A loop valine sits at the heart of this site, offering a binder both a greasy side chain and a backbone open to hydrogen bonding. It belongs to the target, an excisionase-family DNA binding domain-containing protein from Micrococcaceae, and the binder is a nanobody. Every structure and every verdict on binding here comes from prediction, not measurement.

Target sequence: MTVAMSQEVQGILSKATVTVEELAKVLVIGRRQAYEAVNRGDIPSIRLGHRILISTRVVNQILDAGTVPNQAA

Starting nanobody: EVQLVESGGGLVQPGRSLTLSCAASGFAADKGKTGWYRQAPGKQRELVAAILGHMLFYADSVKGRFTISRDNAKNSIYLQMNSLRPEDTALYYCAAIYRRDGIYGEYWGQGTQVTVSS

That valine, Val28, meets the binder's Tyr37 and Ile97. To one side, CDR2 and nearby framework residues cover target Ile29, Gln33, Asp42 and Ile43. To the other, CDR3 reaches the helical residues around target Leu63. Each round applies one or two swaps to the binder's best version so far, the incumbent, and only a superior variant replaces it.

Round 1 brings K31S/Y98M, which is predicted to be helpful. Lys31 in CDR1 and Tyr98 in CDR3 both rested on target Ala65, whereas Ser31 has no lasting partner and Met98 only grazes target Leu63. Shedding bulk may ease the fit, but neither swap can be credited alone. Both carry forward.

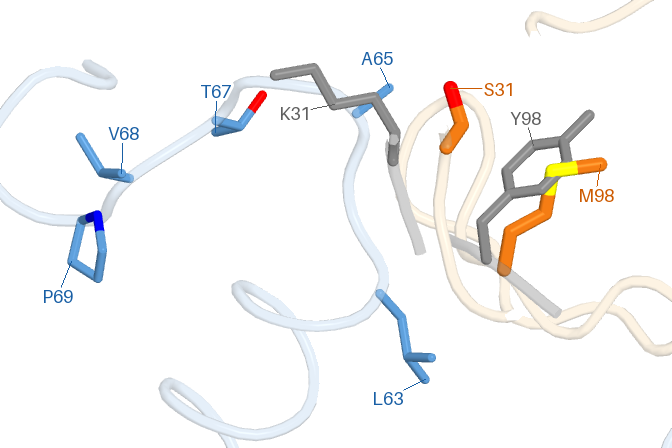
K31S/Y98M near target Leu63 and Ala65, with old side chains gray, new ones orange and target residues blue. These views use one predicted model apiece and draw its polar contacts as dashes; the description keeps to bonds found in a majority of the models.

Round 2 tries M55W in CDR2 and is inferior by the score. Methionine lay against target Asp42 and Ile43. Tryptophan hydrogen bonds to Asp42 but leaves Ile43, and binder Tyr58 loses its backbone bond to target Gln33. New packing elsewhere apparently fails to compensate.

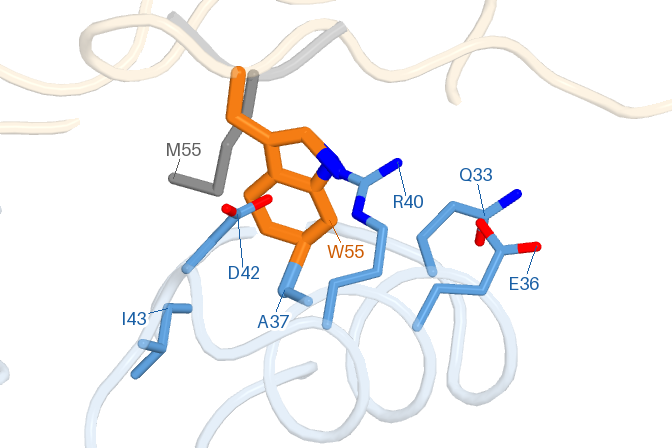
M55W beside target Asp42 and Ile43.

In round 3, G32H in CDR1 is superior by the score. Glycine merely brushed target Ile62 and Leu63, while histidine bonds to the Leu63 backbone and leans on target Asp64. Binder Ser31 also gains a backbone bond with target Gly66. A polar ring plausibly suits this helix end, where backbone groups lack partners. His32 joins the incumbent.

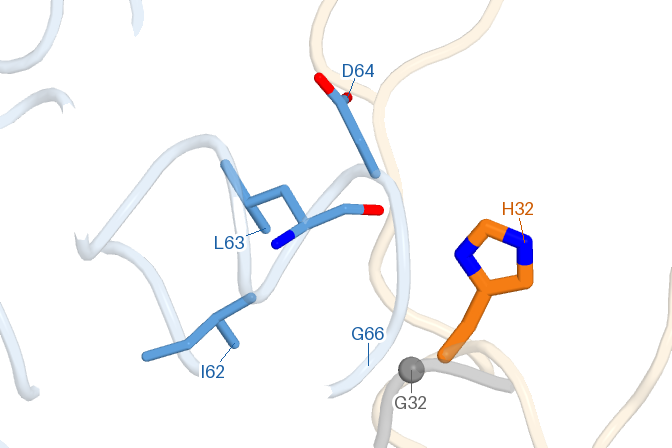
G32H with target Ile62, Leu63, Asp64 and Gly66.

Round 4, M98V in CDR3, is predicted to be very harmful. The position itself gives up only a faint touch on target Leu63, but binder His32 loses its hold on target Leu63 and Asp64. The branched valine may reshape the loop and disturb neighboring CDR1.

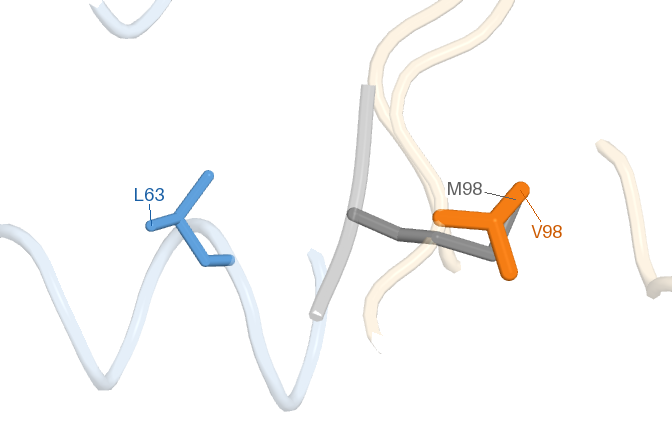
M98V near target Leu63.

The CDR3 pair R99S/G105P, in round 5, is far inferior by the score. Arg99 lay along target Asn60 and Leu63 and formed a salt bridge with Asp64, while Gly105 skimmed target Ala4. The variant cannot be placed reliably on the target. Serine's short reach or proline's rigid backbone could be responsible.

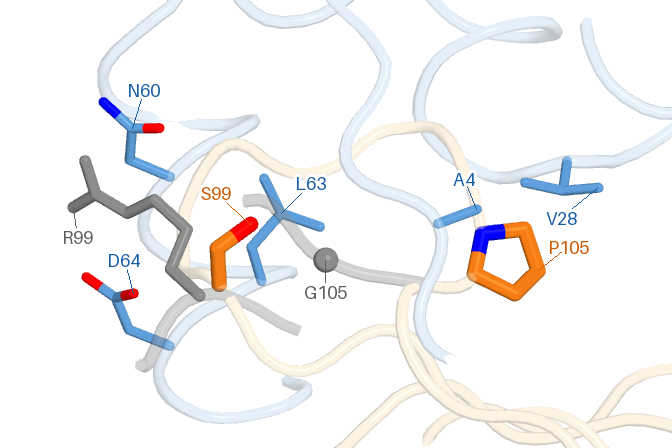
R99S/G105P laid onto the incumbent's pose, near target Ala4, Asn60, Leu63 and Asp64.

Round 6 makes the single swap R99K, predicted to be harmful. Lysine hydrogen bonds to target Asn60 and the Leu63 backbone, but forms no salt bridge with target Asp64, and binder His32 slips off that aspartate too. In this incumbent, keeping the charge seems insufficient to preserve the arrangement around Asp64.

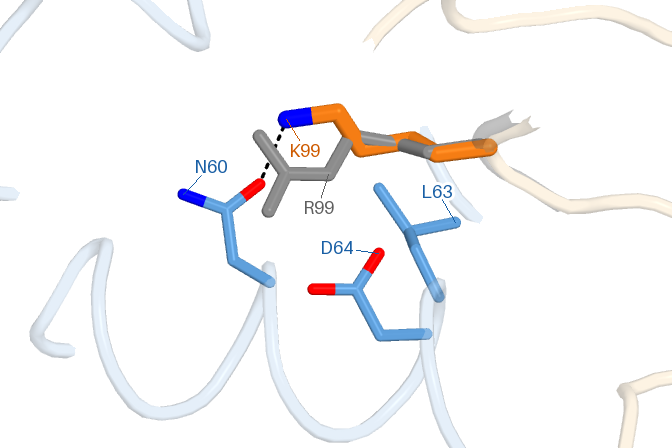
R99K with target Asn60, Leu63 and Asp64.

Round 7 combines R99S/Y104M and is far inferior by the score. Besides the arginine, this removes a CDR3 ring that nestled among target Val9, Leu13, Val26 and Leu63 and bonded to the Val26 backbone. Methionine offers neither the flat face nor the hydroxyl. No trustworthy model of the complex emerges, and the blame cannot be divided.

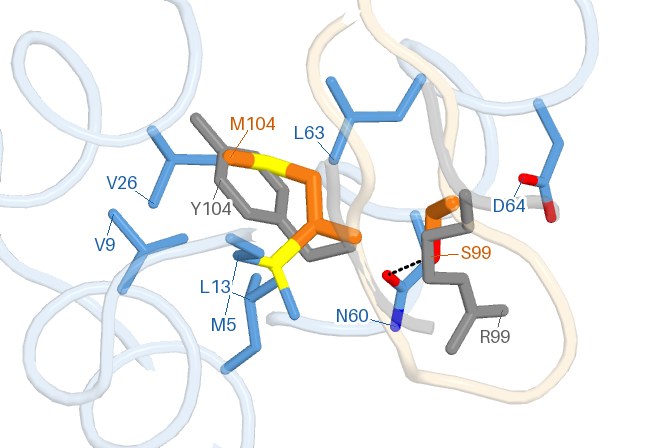
R99S/Y104M with target Val9, Leu13, Val26, Asn60, Leu63 and Asp64.

In round 8, I97W in CDR3 is predicted to be very harmful. Both residues touch target Val28, but with tryptophan, binder Lys33 loses its bond to that valine's backbone and His32 leaves target Leu63 and Asp64. The large ring probably displaces its neighbors.

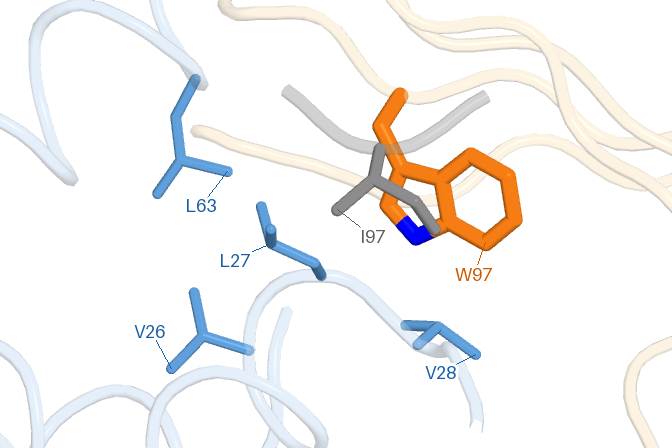
I97W beside target Val26, Leu27, Val28 and Leu63.

Y107H, at the end of CDR3, makes round 9 inferior by the score. Tyrosine covered target Val3, whereas histidine finds no stable contact, and binder Trp108 loses its backbone bond to target Thr2. The smaller, more polar ring may hold the target's N-terminal strand less well.

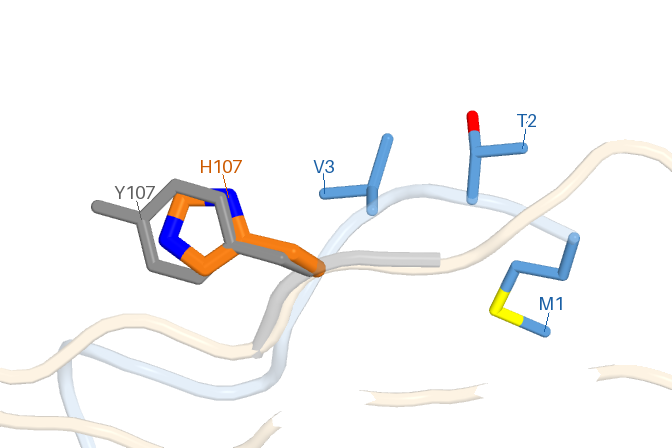
Y107H alongside target Met1, Thr2 and Val3.

Round 10 introduces I97L/R99H, predicted to be very harmful. Locally, little looks amiss: Leu97 reaches target Leu27 as well as Val28, and His99 trades the salt bridge to target Asp64 for a hydrogen bond. However, binder His32 loses both its contacts, and Tyr104 no longer presses on target Val26. These indirect losses may explain the result, and either swap could cause them.

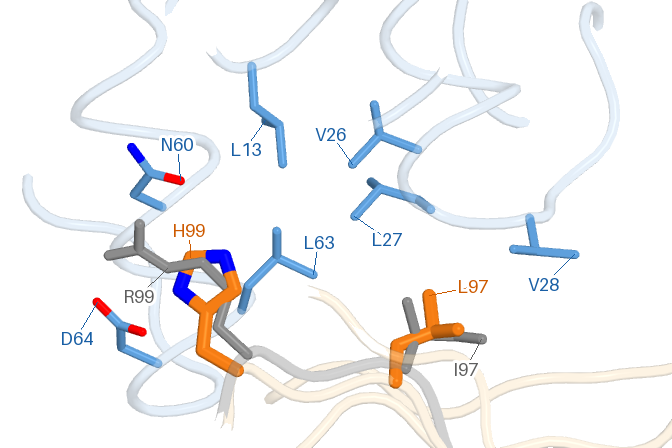
I97L/R99H with target Leu27, Val28, Asn60, Leu63 and Asp64.

Round 11, M55R, is inferior by the score. Arginine forms a salt bridge with target Asp42 but abandons Ile43, and binder Phe57 comes off target Ile29. Like tryptophan, it exchanges a nonpolar contact for a polar one, suggesting that covering Ile43 matters more than bonding to Asp42.

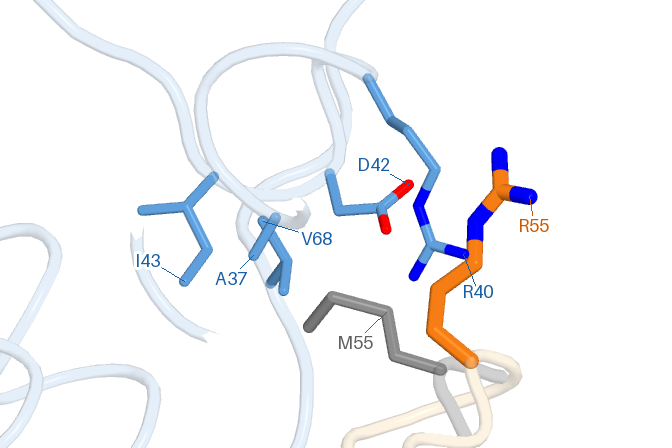
M55R near target Arg40, Asp42 and Ile43.

In round 12, K33L in CDR1 is predicted to be helpful. Lysine bonded to the backbone of target Leu27 and Val28; leucine instead packs against Leu27. Binder Ile97 now reaches that leucine too, and Arg99 gains a hydrogen bond to target Asn60. Burying a charge is costly, so this greasy patch probably prefers a hydrocarbon even at the price of hydrogen bonds. Leu33 is kept.

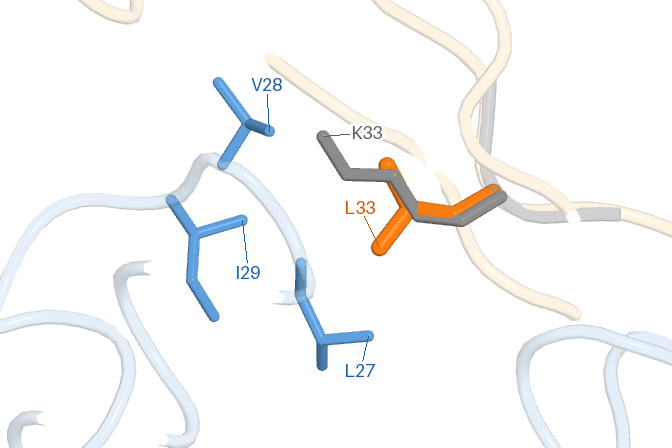
K33L beside target Leu27, Val28 and Ile29.

Round 13 tests E106M in CDR3 and is far inferior by the score. Contact with target Val28 persists, but the position's backbone bond moves from target Ala4 to Val3, and binder Trp108 pairs with target Met1. The target's strand appears to slip by one residue. Meanwhile, binder Arg99 loses its packing against target Asn60 and Leu63.

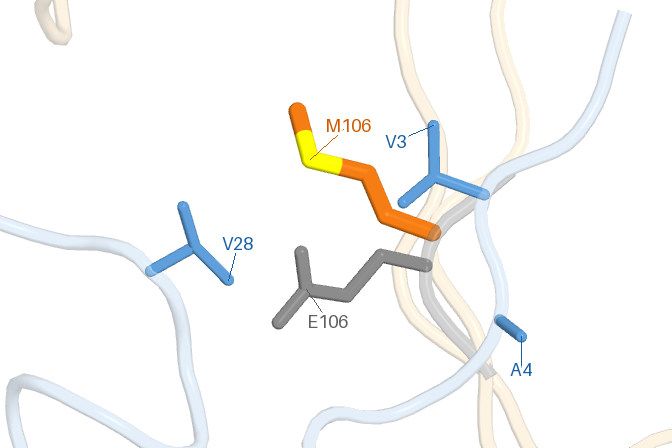
E106M with target Val3, Ala4 and Val28.

S31R, the CDR1 swap of round 14, is predicted to be harmless. Arginine makes the same backbone bond to target Gly66 as serine, and its long side chain finds no partner. With nothing gained, Ser31 stays.

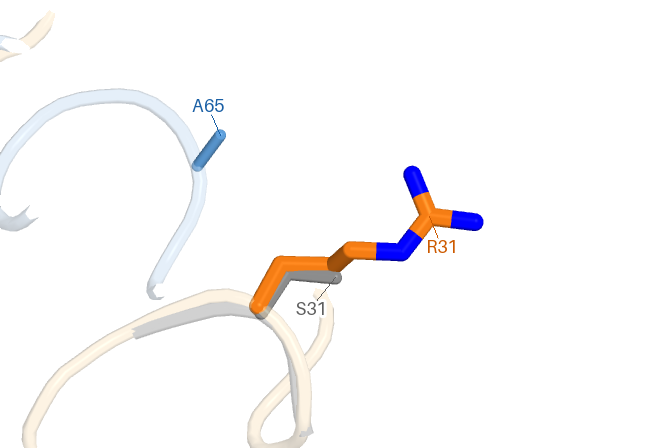
S31R near target Ala65.

Round 15 tries S31N, which is level with the incumbent by the score. The bond to target Gly66 again survives, presumably because it uses only main-chain atoms, and the incumbent stands.

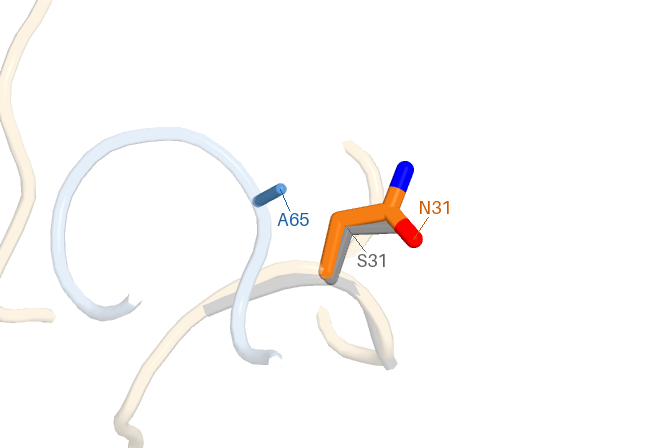
S31N near target Ala65.

In round 16, F57I in CDR2 is predicted to be very harmful. Isoleucine still touches target Ile29 and Gln33, but hydrogen bonds vanish between binder Tyr58 and target Gln33, and between binder His32 and target Leu63. The flat ring may set how the whole nanobody sits, a role that greasiness alone cannot fill.

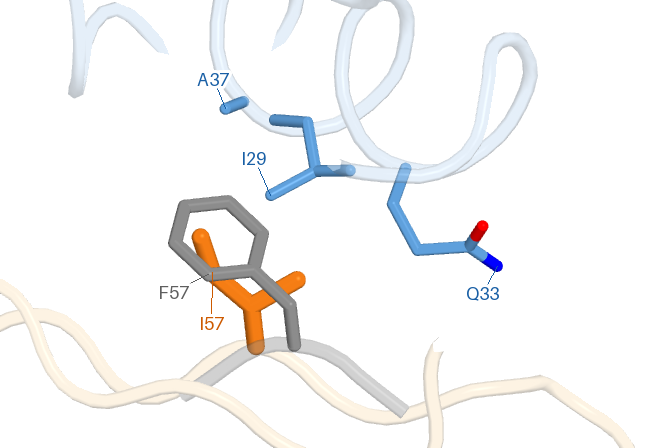
F57I with target Ile29, Gln33 and Ala37.

Round 17, G105W in CDR3, is predicted to be harmless. Glycine hardly reached target Ala4 and Met5, while tryptophan lies on Val3 and Met5. Binder Ile97 loses target Leu27, however, perhaps cancelling the gain. Gly105 remains.

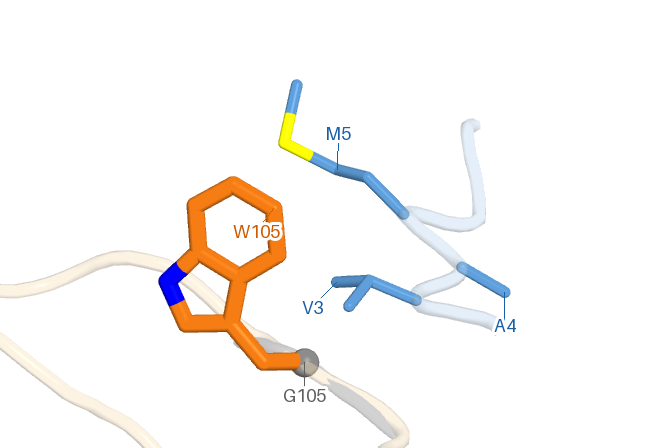
G105W alongside target Val3, Ala4 and Met5.

With Y58N in CDR2, round 18 roughly ties by the score. Both residues bond to target Gln33 through their backbone, so the ring seems to contribute little. The incumbent keeps Tyr58.

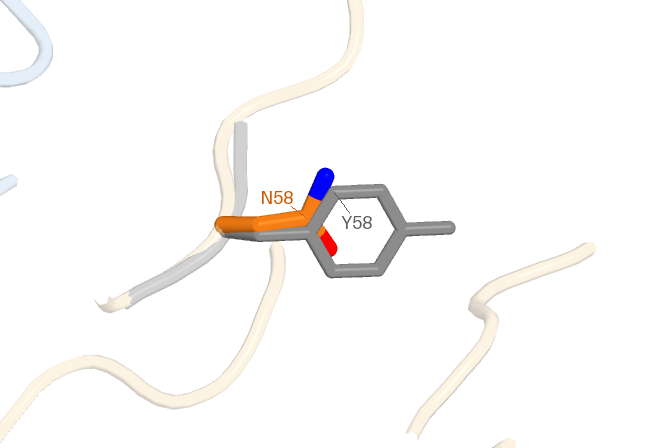
Y58N, with no target residue near enough to draw.

Round 19 applies R99K to the incumbent that now carries Leu33, and it is predicted to be harmless. Lysine keeps the hydrogen bonds to target Asn60 and Leu63 while giving up the Asp64 salt bridge. Unlike in round 6, binder His32 stays against target Asp64, which may be why the same swap costs less here. Arg99 is retained.

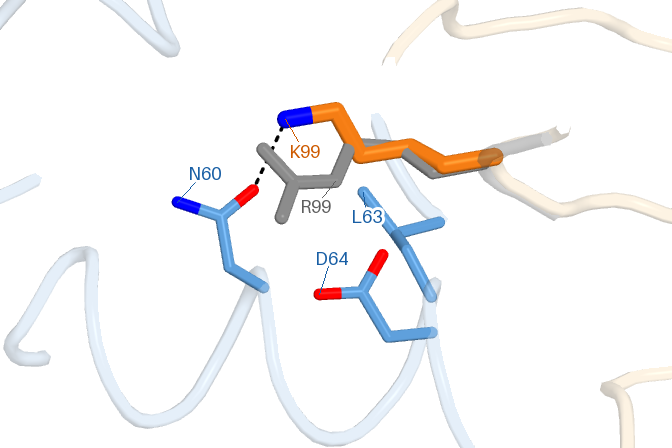
R99K beside target Asn60, Leu63 and Asp64.

The best design overall is the incumbent from round 12. It carries K31S/G32H/K33L/Y98M, has a confidently predicted interface, and is far superior to the start by the score.

Final nanobody: EVQLVESGGGLVQPGRSLTLSCAASGFAADSHLTGWYRQAPGKQRELVAAILGHMLFYADSVKGRFTISRDNAKNSIYLQMNSLRPEDTALYYCAAIMRRDGIYGEYWGQGTQVTVSS

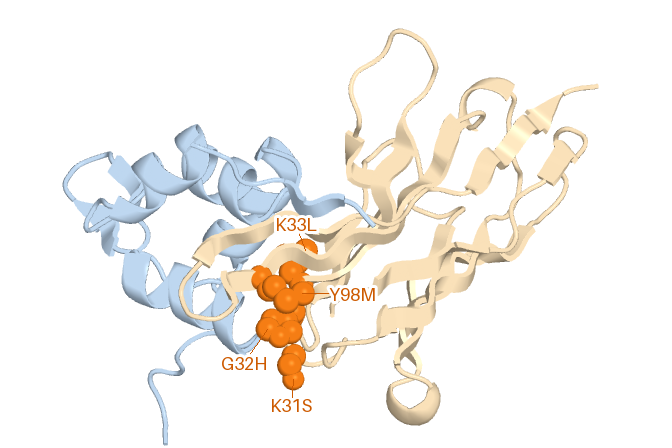
The final complex, with the target pale blue, the binder pale orange and side chains that differ from the start as orange spheres.

The predictions favor a binder that surrounds target Leu27, Val28 and Ile29 with well-fitted nonpolar side chains: leucine at 33, isoleucine at 97 and phenylalanine at 57, alongside framework Tyr37 and Leu47. At the target's helix end around Leu63 and Asp64, they favor histidine at binder position 32 and a long, positive residue at 99, with arginine more dependable than lysine. Methionine is preferred to the alternatives tried at 55, where it covers target Ile43, and to valine at 98.

Binder Tyr104 occupies the nonpolar patch between the target's helices, though no swap tests it alone. Binder Glu106, Tyr107 and Trp108 hold the target's N-terminal strand through backbone pairing and aromatic packing. Positions 31 and 58, which bond through their backbone, tolerate other side chains, and 105 has room for tryptophan.

For predicted binding, the things to avoid are great bulk at 97, loss of the ring at 57, a polar contact bought at the expense of packing at 33 or 55, and swaps that shift the strand pairing or pull binder His32 away from the helix end.